User: An arginine on one of the target's helices sits between acidic side chains from the antibody's heavy and light chains. What surrounds it in this Asp23 family protein from Kroppenstedtia?

Target: MGAPEREVQGALEAAVAAAAANTEGIQKVTGCEVEVKSPESLVREGERAVTVRLKMVVEYGANIPEVGKRVAGGVRQTIFRISGWGLSEIVLEVEDVYLPDHTAEEGPEKG

Starting antibody Fv: VH: EVQLVESGGGLVKPGGSLKLSCAASGFTFSSFFMSWVRQSPEKRLEWVAEVDLDGDDTYYPDTLTGRFTISRDNAKNTLYLEMTSLRSEDTAMYYCASEQGRYSYWGQGTLVTVSA VL: DIVMTQSPSSLAVSVGEKVTMSCRSSQSLGSGGQSINLLAWFQQKPGQSPKMLIYWASNRASGVPDRFTGSGSGTDFTLTISSVQAEDLAVYYCKQDFLPQTFGGGTKLEIK

Reply: That is Arg81, flanked by Phe80 and Ile82, with an alanine-rich helix nearby. The complexes are modelled, so every structure and binding outcome is a prediction. Numbering is sequential along each chain, and residues without a chain label belong to the target.

User: Starting from that working design, are heavy-chain Y59E with light-chain G30V and I36Q favourable?

Reply: No, they are predicted to be strongly unfavourable. Heavy-chain Tyr59 originally touches Gly73 and hydrogen-bonds to Arg76, while light-chain Ile36 rests on Ile82. The variant has no reliable pose, so lost hydrophobic packing is only a possible cause.

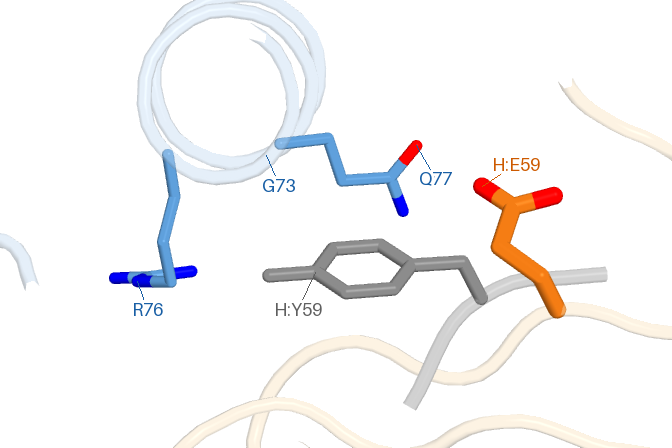
Heavy-chain Y59E near Gly73, Arg76 and Gln77, with the old side chain gray, the new one orange and target residues blue. The close-ups each come from a single predicted structure, whose polar contacts are dashed; the text counts only contacts that most of the models share.

User: Is heavy-chain E99D with light-chain Q34S, A61Y and Q101P better, worse or tied?

Reply: Far worse in the prediction, with no dependable placement. Before editing, heavy-chain Glu99 bonds to Arg81 through its backbone and the other sites make little contact. Proline might distort the light-chain CDR3 loop.

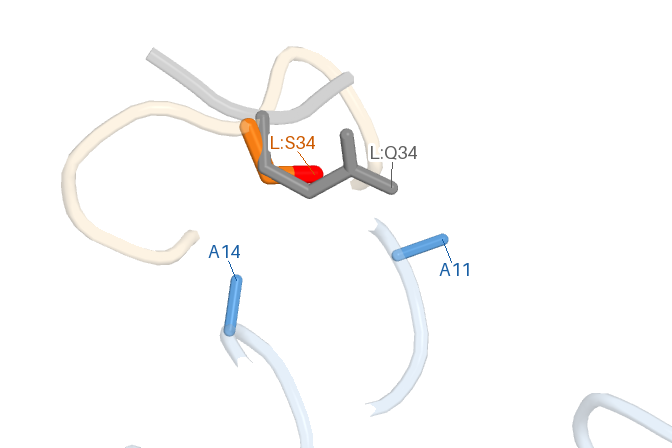
Light-chain Q34S, overlaid on the earlier pose, near Ala11 and Ala14.

User: How do heavy-chain F33Y, Q100T and G101K stack up against the working design?

Reply: They are predicted to fall behind. Heavy-chain Tyr33 adds Gln77 contact and heavy-chain Lys101 reaches Ile82, but heavy-chain Thr100 keeps only glutamine's Phe80 contact. The pose shifts, breaking light-chain Asp97's salt bridge to Arg81.

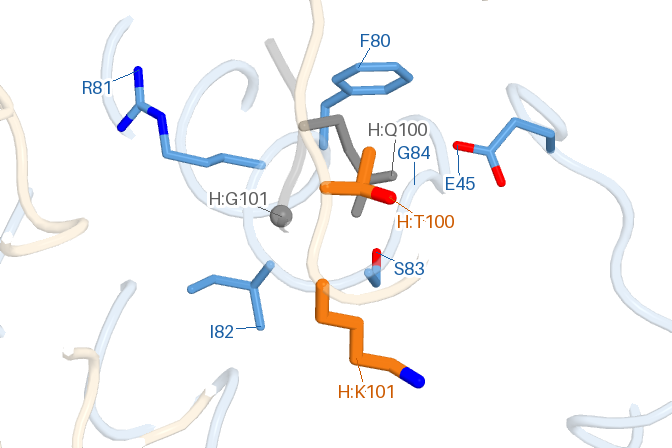
Heavy-chain Q100T and G101K beside Phe80, Arg81, Ile82 and Ser83.

User: Would heavy-chain Q100T and G101K with light-chain D97E gain or lose predicted affinity?

Reply: They are expected to gain, and become the working design. Heavy-chain Thr100 now hydrogen-bonds to the backbone of Phe80, Arg81 and Gly84, and heavy-chain Lys101 to that of Ser83. Light-chain Glu97 keeps the Arg81 salt bridge. Its longer reach may help accommodate the heavy-chain pair, though this round also omits F33Y.

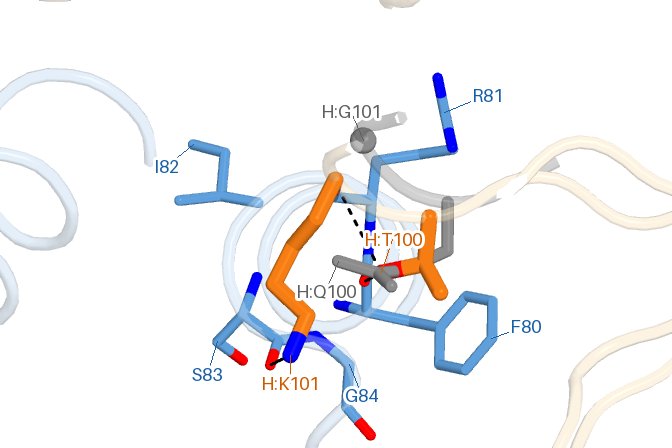
Heavy-chain Q100T and G101K along the stretch from Phe80 to Gly84.

User: With heavy-chain F33Y and light-chain Q34S and P100G, would modelled binding get stronger?

Reply: Yes, it is predicted to strengthen, and these edits carry forward. The pose shifts, and heavy-chain Tyr33 keeps Gln77 and Phe80 while leaving Arg76. Light-chain Ser34 trades glutamine's Ala14 contact for hydrogen bonds to Glu7, a good partner for a hydroxyl. Light-chain Gly100 only grazes Arg81. F33Y and Q34S both appeared in losing rounds, so context seems to matter.

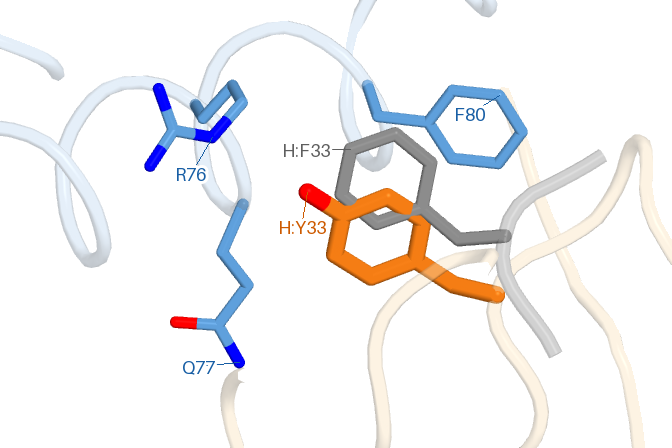
Heavy-chain F33Y beside Arg76, Gln77 and Phe80.

User: Do heavy-chain S31K and Y103R with light-chain I36L make a weaker or stronger binder?

Reply: A weaker one, by prediction. Heavy-chain Arg103 adds a salt bridge to Glu45, and the other edited sites keep their contacts. However, heavy-chain Thr100 and Lys101 lose backbone hydrogen bonds around Arg81, which may offset the new charge pair.

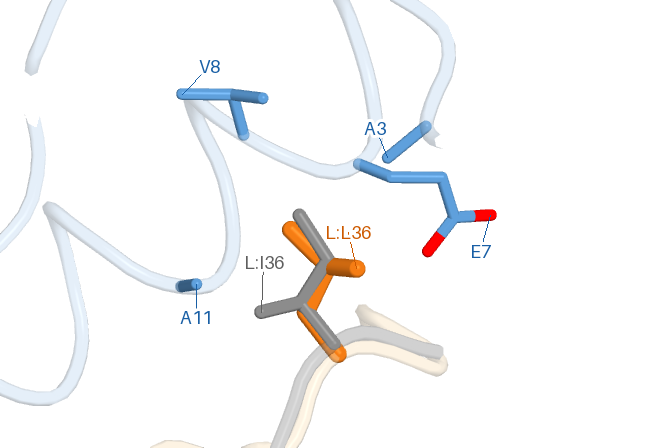
Light-chain I36L against Glu7, Val8 and Ala11.

User: Are heavy-chain S31I with light-chain W56Y and L99F favourable?

Reply: No, the prediction is unfavourable. Light-chain Tyr56 holds Ile82 but loses Val8, perhaps because its ring is smaller than tryptophan's. Light-chain Phe99 exchanges Ala18 for Ala19, heavy-chain Ile31 finds no lasting partner, and the same heavy-chain backbone bonds disappear.

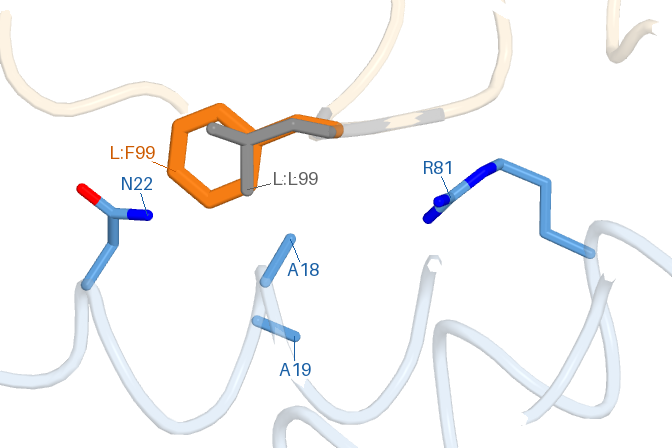
Light-chain L99F near Ala18, Ala19 and Asn22.

User: How would you tag heavy-chain F32I, Y33M and E50R with light-chain S35G?

Reply: Much worse, as modelled. Heavy-chain Ile32 and Met33 both touch Phe80. Heavy-chain Arg50 still bonds to Gln77 but puts positive charge near Arg81, probably repelling it. Light-chain Gly35 loses serine's hydrogen bonds to Glu7.

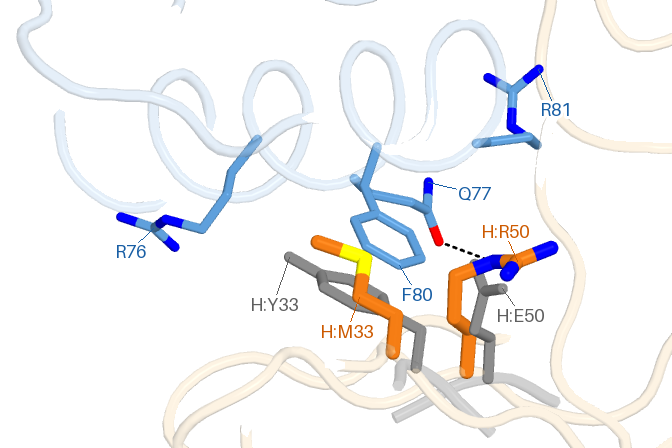
Heavy-chain Y33M and E50R among Arg76, Gln77, Phe80 and Arg81.

User: Where do heavy-chain F32Y and E99P with light-chain F98N stand?

Reply: Far behind in the prediction, without a trustworthy pose. Light-chain Phe98 covers Ala14, Ala15 and Ala18 in the working design, a nonpolar patch that asparagine should suit poorly. The proline could also bend the heavy-chain CDR3 loop.

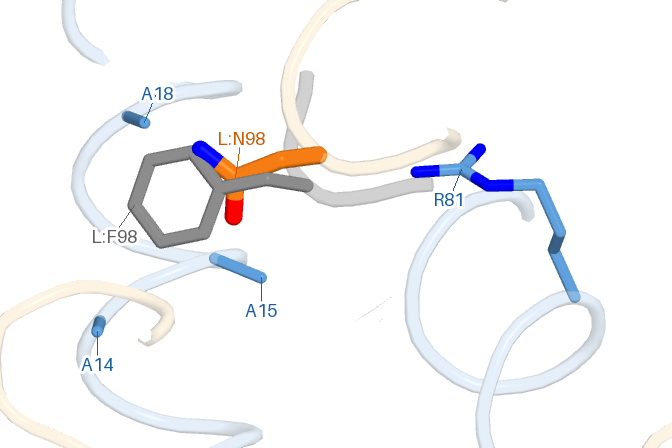
Light-chain F98N, overlaid on the earlier pose, near Ala14, Ala15 and Ala18.

User: What happens to expected affinity with heavy-chain T100F and light-chain F98L and G100L?

Reply: It is predicted to drop sharply. Heavy-chain Phe100 touches more of the target but lacks threonine's hydroxyl and its bonds to Phe80 and Gly84. Light-chain Leu98 loses the ring's snug fit on the alanines, and light-chain Leu100 merely brushes Gln77 and Arg81.

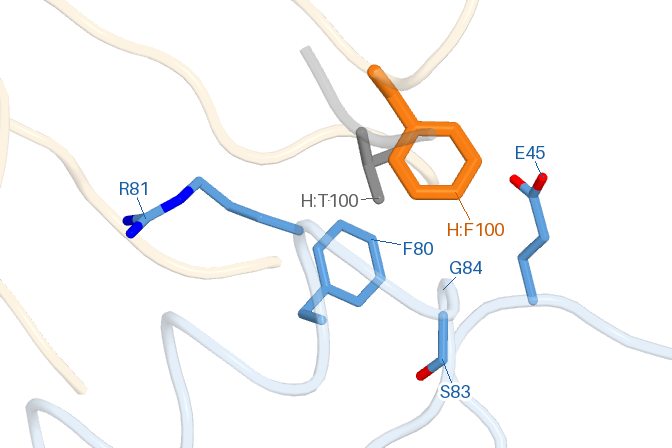
Heavy-chain T100F among Glu45, Phe80, Ser83 and Gly84.

User: Would heavy-chain K101L and Y103G with light-chain S34R strengthen modelled binding?

Reply: No, it is expected to weaken greatly. Heavy-chain Leu101 keeps Ser83 but loses the backbone bond to Arg81, and heavy-chain Gly103 has no side chain to reach Glu45. Light-chain Arg34 gives up the Glu7 bonds and lies near Arg6, an unpromising neighbour for another positive charge.

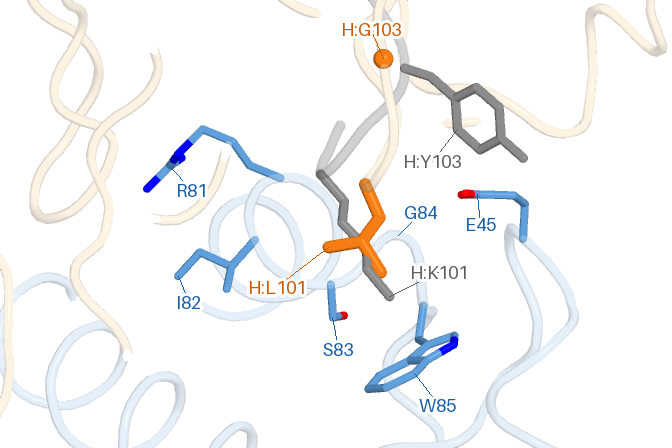
Heavy-chain K101L and Y103G near Glu45, Arg81 and Ser83.

User: Is the binder weaker or stronger with heavy-chain Y103R and light-chain I36L and E97M?

Reply: Much weaker, by prediction. Heavy-chain Arg103 misses Glu45 this time, while light-chain Leu36 keeps isoleucine's contacts. Light-chain Met97 retains the backbone bond to Arg81 but removes a negative charge that may complement it even without a direct salt bridge.

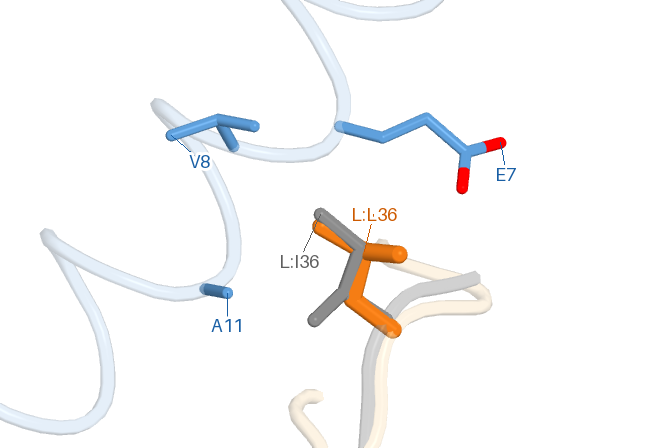
Light-chain I36L beside Glu7, Val8 and Ala11.

User: Are heavy-chain T100I with light-chain S31F, S35L and L99S favourable?

Reply: No, they are computed to be very unfavourable. Light-chain Phe31 gains packing on Ala14, Ala15 and Ile82. But heavy-chain Ile100 and light-chain Leu35 replace hydroxyls and lose their hydrogen bonds, while light-chain Ser99 leaves Ala18 and Asn22. The added packing apparently cannot compensate.

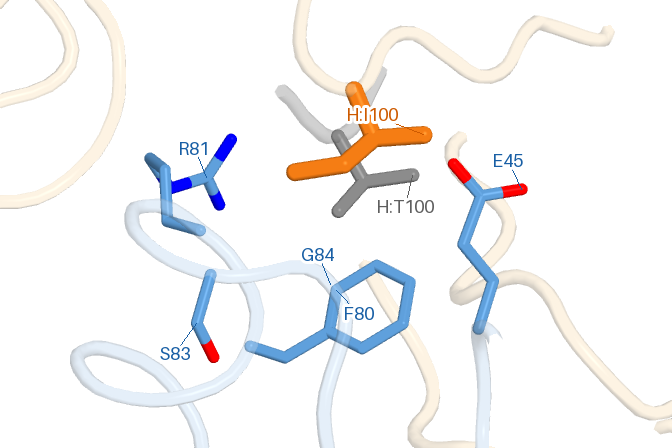
Heavy-chain T100I near Phe80, Arg81 and Gly84.

User: Better, worse or tied for light-chain I36N, E97D and L99Y?

Reply: Far worse as predicted, and the pose is too uncertain to read new contacts. In the working design, light-chain Ile36 lies against Glu7, Val8 and Ala11. Asparagine there, like glutamine earlier, may be too polar, though neither appears alone.

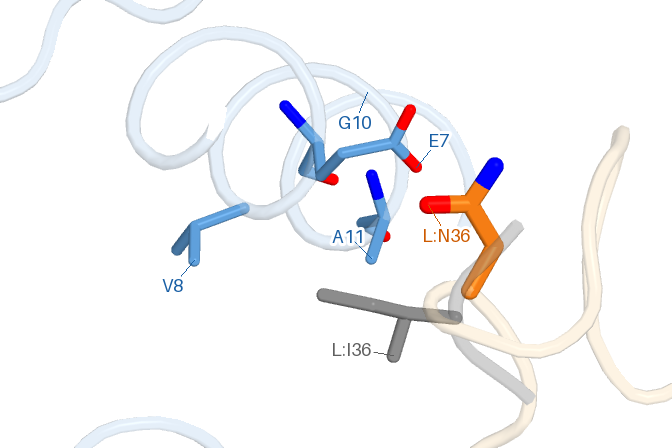
Light-chain I36N, overlaid on the earlier pose, near Glu7, Val8 and Ala11.

User: How do heavy-chain K101D with light-chain F98L and G100F compare?

Reply: They trail far behind in the prediction. Heavy-chain Asp101 keeps the Arg81 backbone bond but loses Ser83. Light-chain Leu98 holds only Ala18 of the alanine patch, again suggesting that the ring fits better, and light-chain Phe100 hardly reaches Gln77.

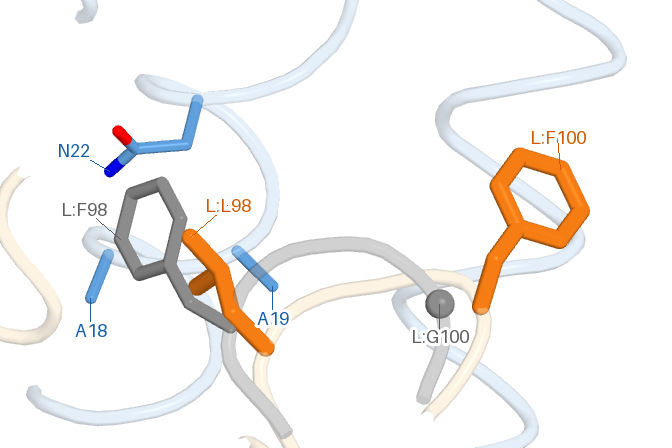
Light-chain F98L and G100F near Ala18, Ala19 and Asn22, with the old binder overlaid on the new pose.

User: Would heavy-chain Y59W and Y103R with light-chain G33K and Q101M gain or lose predicted affinity?

Reply: They are expected to gain, and carry forward. Light-chain Lys33 forms a salt bridge to Glu13 where glycine had no contact. Heavy-chain Arg103 pairs with Glu45, and unedited heavy-chain Asp52 with Arg76. Heavy-chain Trp59 keeps packing on Gly73 and Gln77 without tyrosine's hydrogen bond, and light-chain Met101 stays against Arg81. The heavy-chain Thr100 and Lys101 backbone bonds vanish here too, so their loss alone cannot explain earlier setbacks. The salt bridges plausibly compensate, but no edit is isolated.

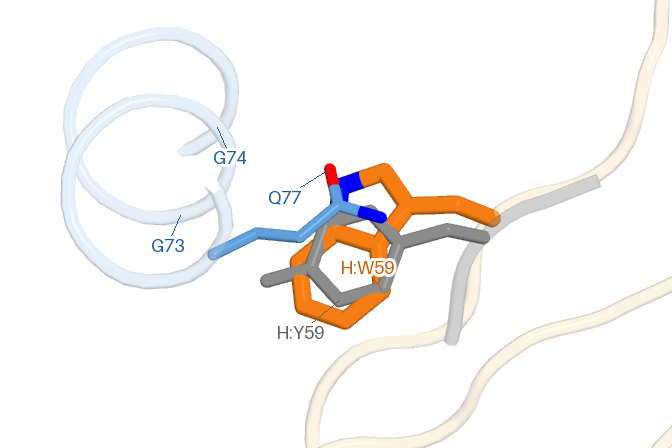
Heavy-chain Y59W against Gly73, Gly74 and Gln77.

User: Which design is best overall, and what does this target want?

Reply: That last variant, which is confidently posed and predicted to bind far better than the start.

Final design: VH: EVQLVESGGGLVKPGGSLKLSCAASGFTFSSFYMSWVRQSPEKRLEWVAEVDLDGDDTWYPDTLTGRFTISRDNAKNTLYLEMTSLRSEDTAMYYCASETKRRSYWGQGTLVTVSA VL: DIVMTQSPSSLAVSVGEKVTMSCRSSQSLGSGKSSINLLAWFQQKPGQSPKMLIYWASNRASGVPDRFTGSGSGTDFTLTISSVQAEDLAVYYCKQEFLGMTFGGGTKLEIK

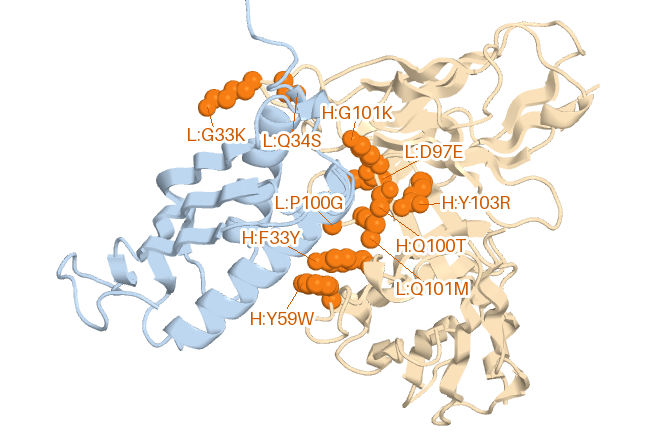
The final complex, with the target pale blue, the binder pale orange and changed side chains as orange spheres.

Around Gln77, Phe80 and Arg81, the predictions favor aromatic heavy-chain Tyr33 and Trp59, with acidic heavy-chain Glu50 and light-chain Glu97. Heavy-chain Thr100 and Lys101 sit against Phe80 and Ser83. On the alanine-rich helix, they favor hydrophobic light-chain Ile36, Trp56, Phe98 and Leu99, plus the hydroxyls of light-chain Ser34 and Ser35 at Glu7. Opposite charges complete the interface: light-chain Lys33 at Glu13, heavy-chain Arg103 at Glu45, and heavy-chain Asp52 and Asp57 at Arg76.

They disfavor added positive charge near Arg81 at heavy-chain position 50, polar replacements on the hydrophobic patch, bulky substitutes for those serines and the threonine, and new prolines in either CDR3 loop. Because the edits come in groups, each preference is an inference.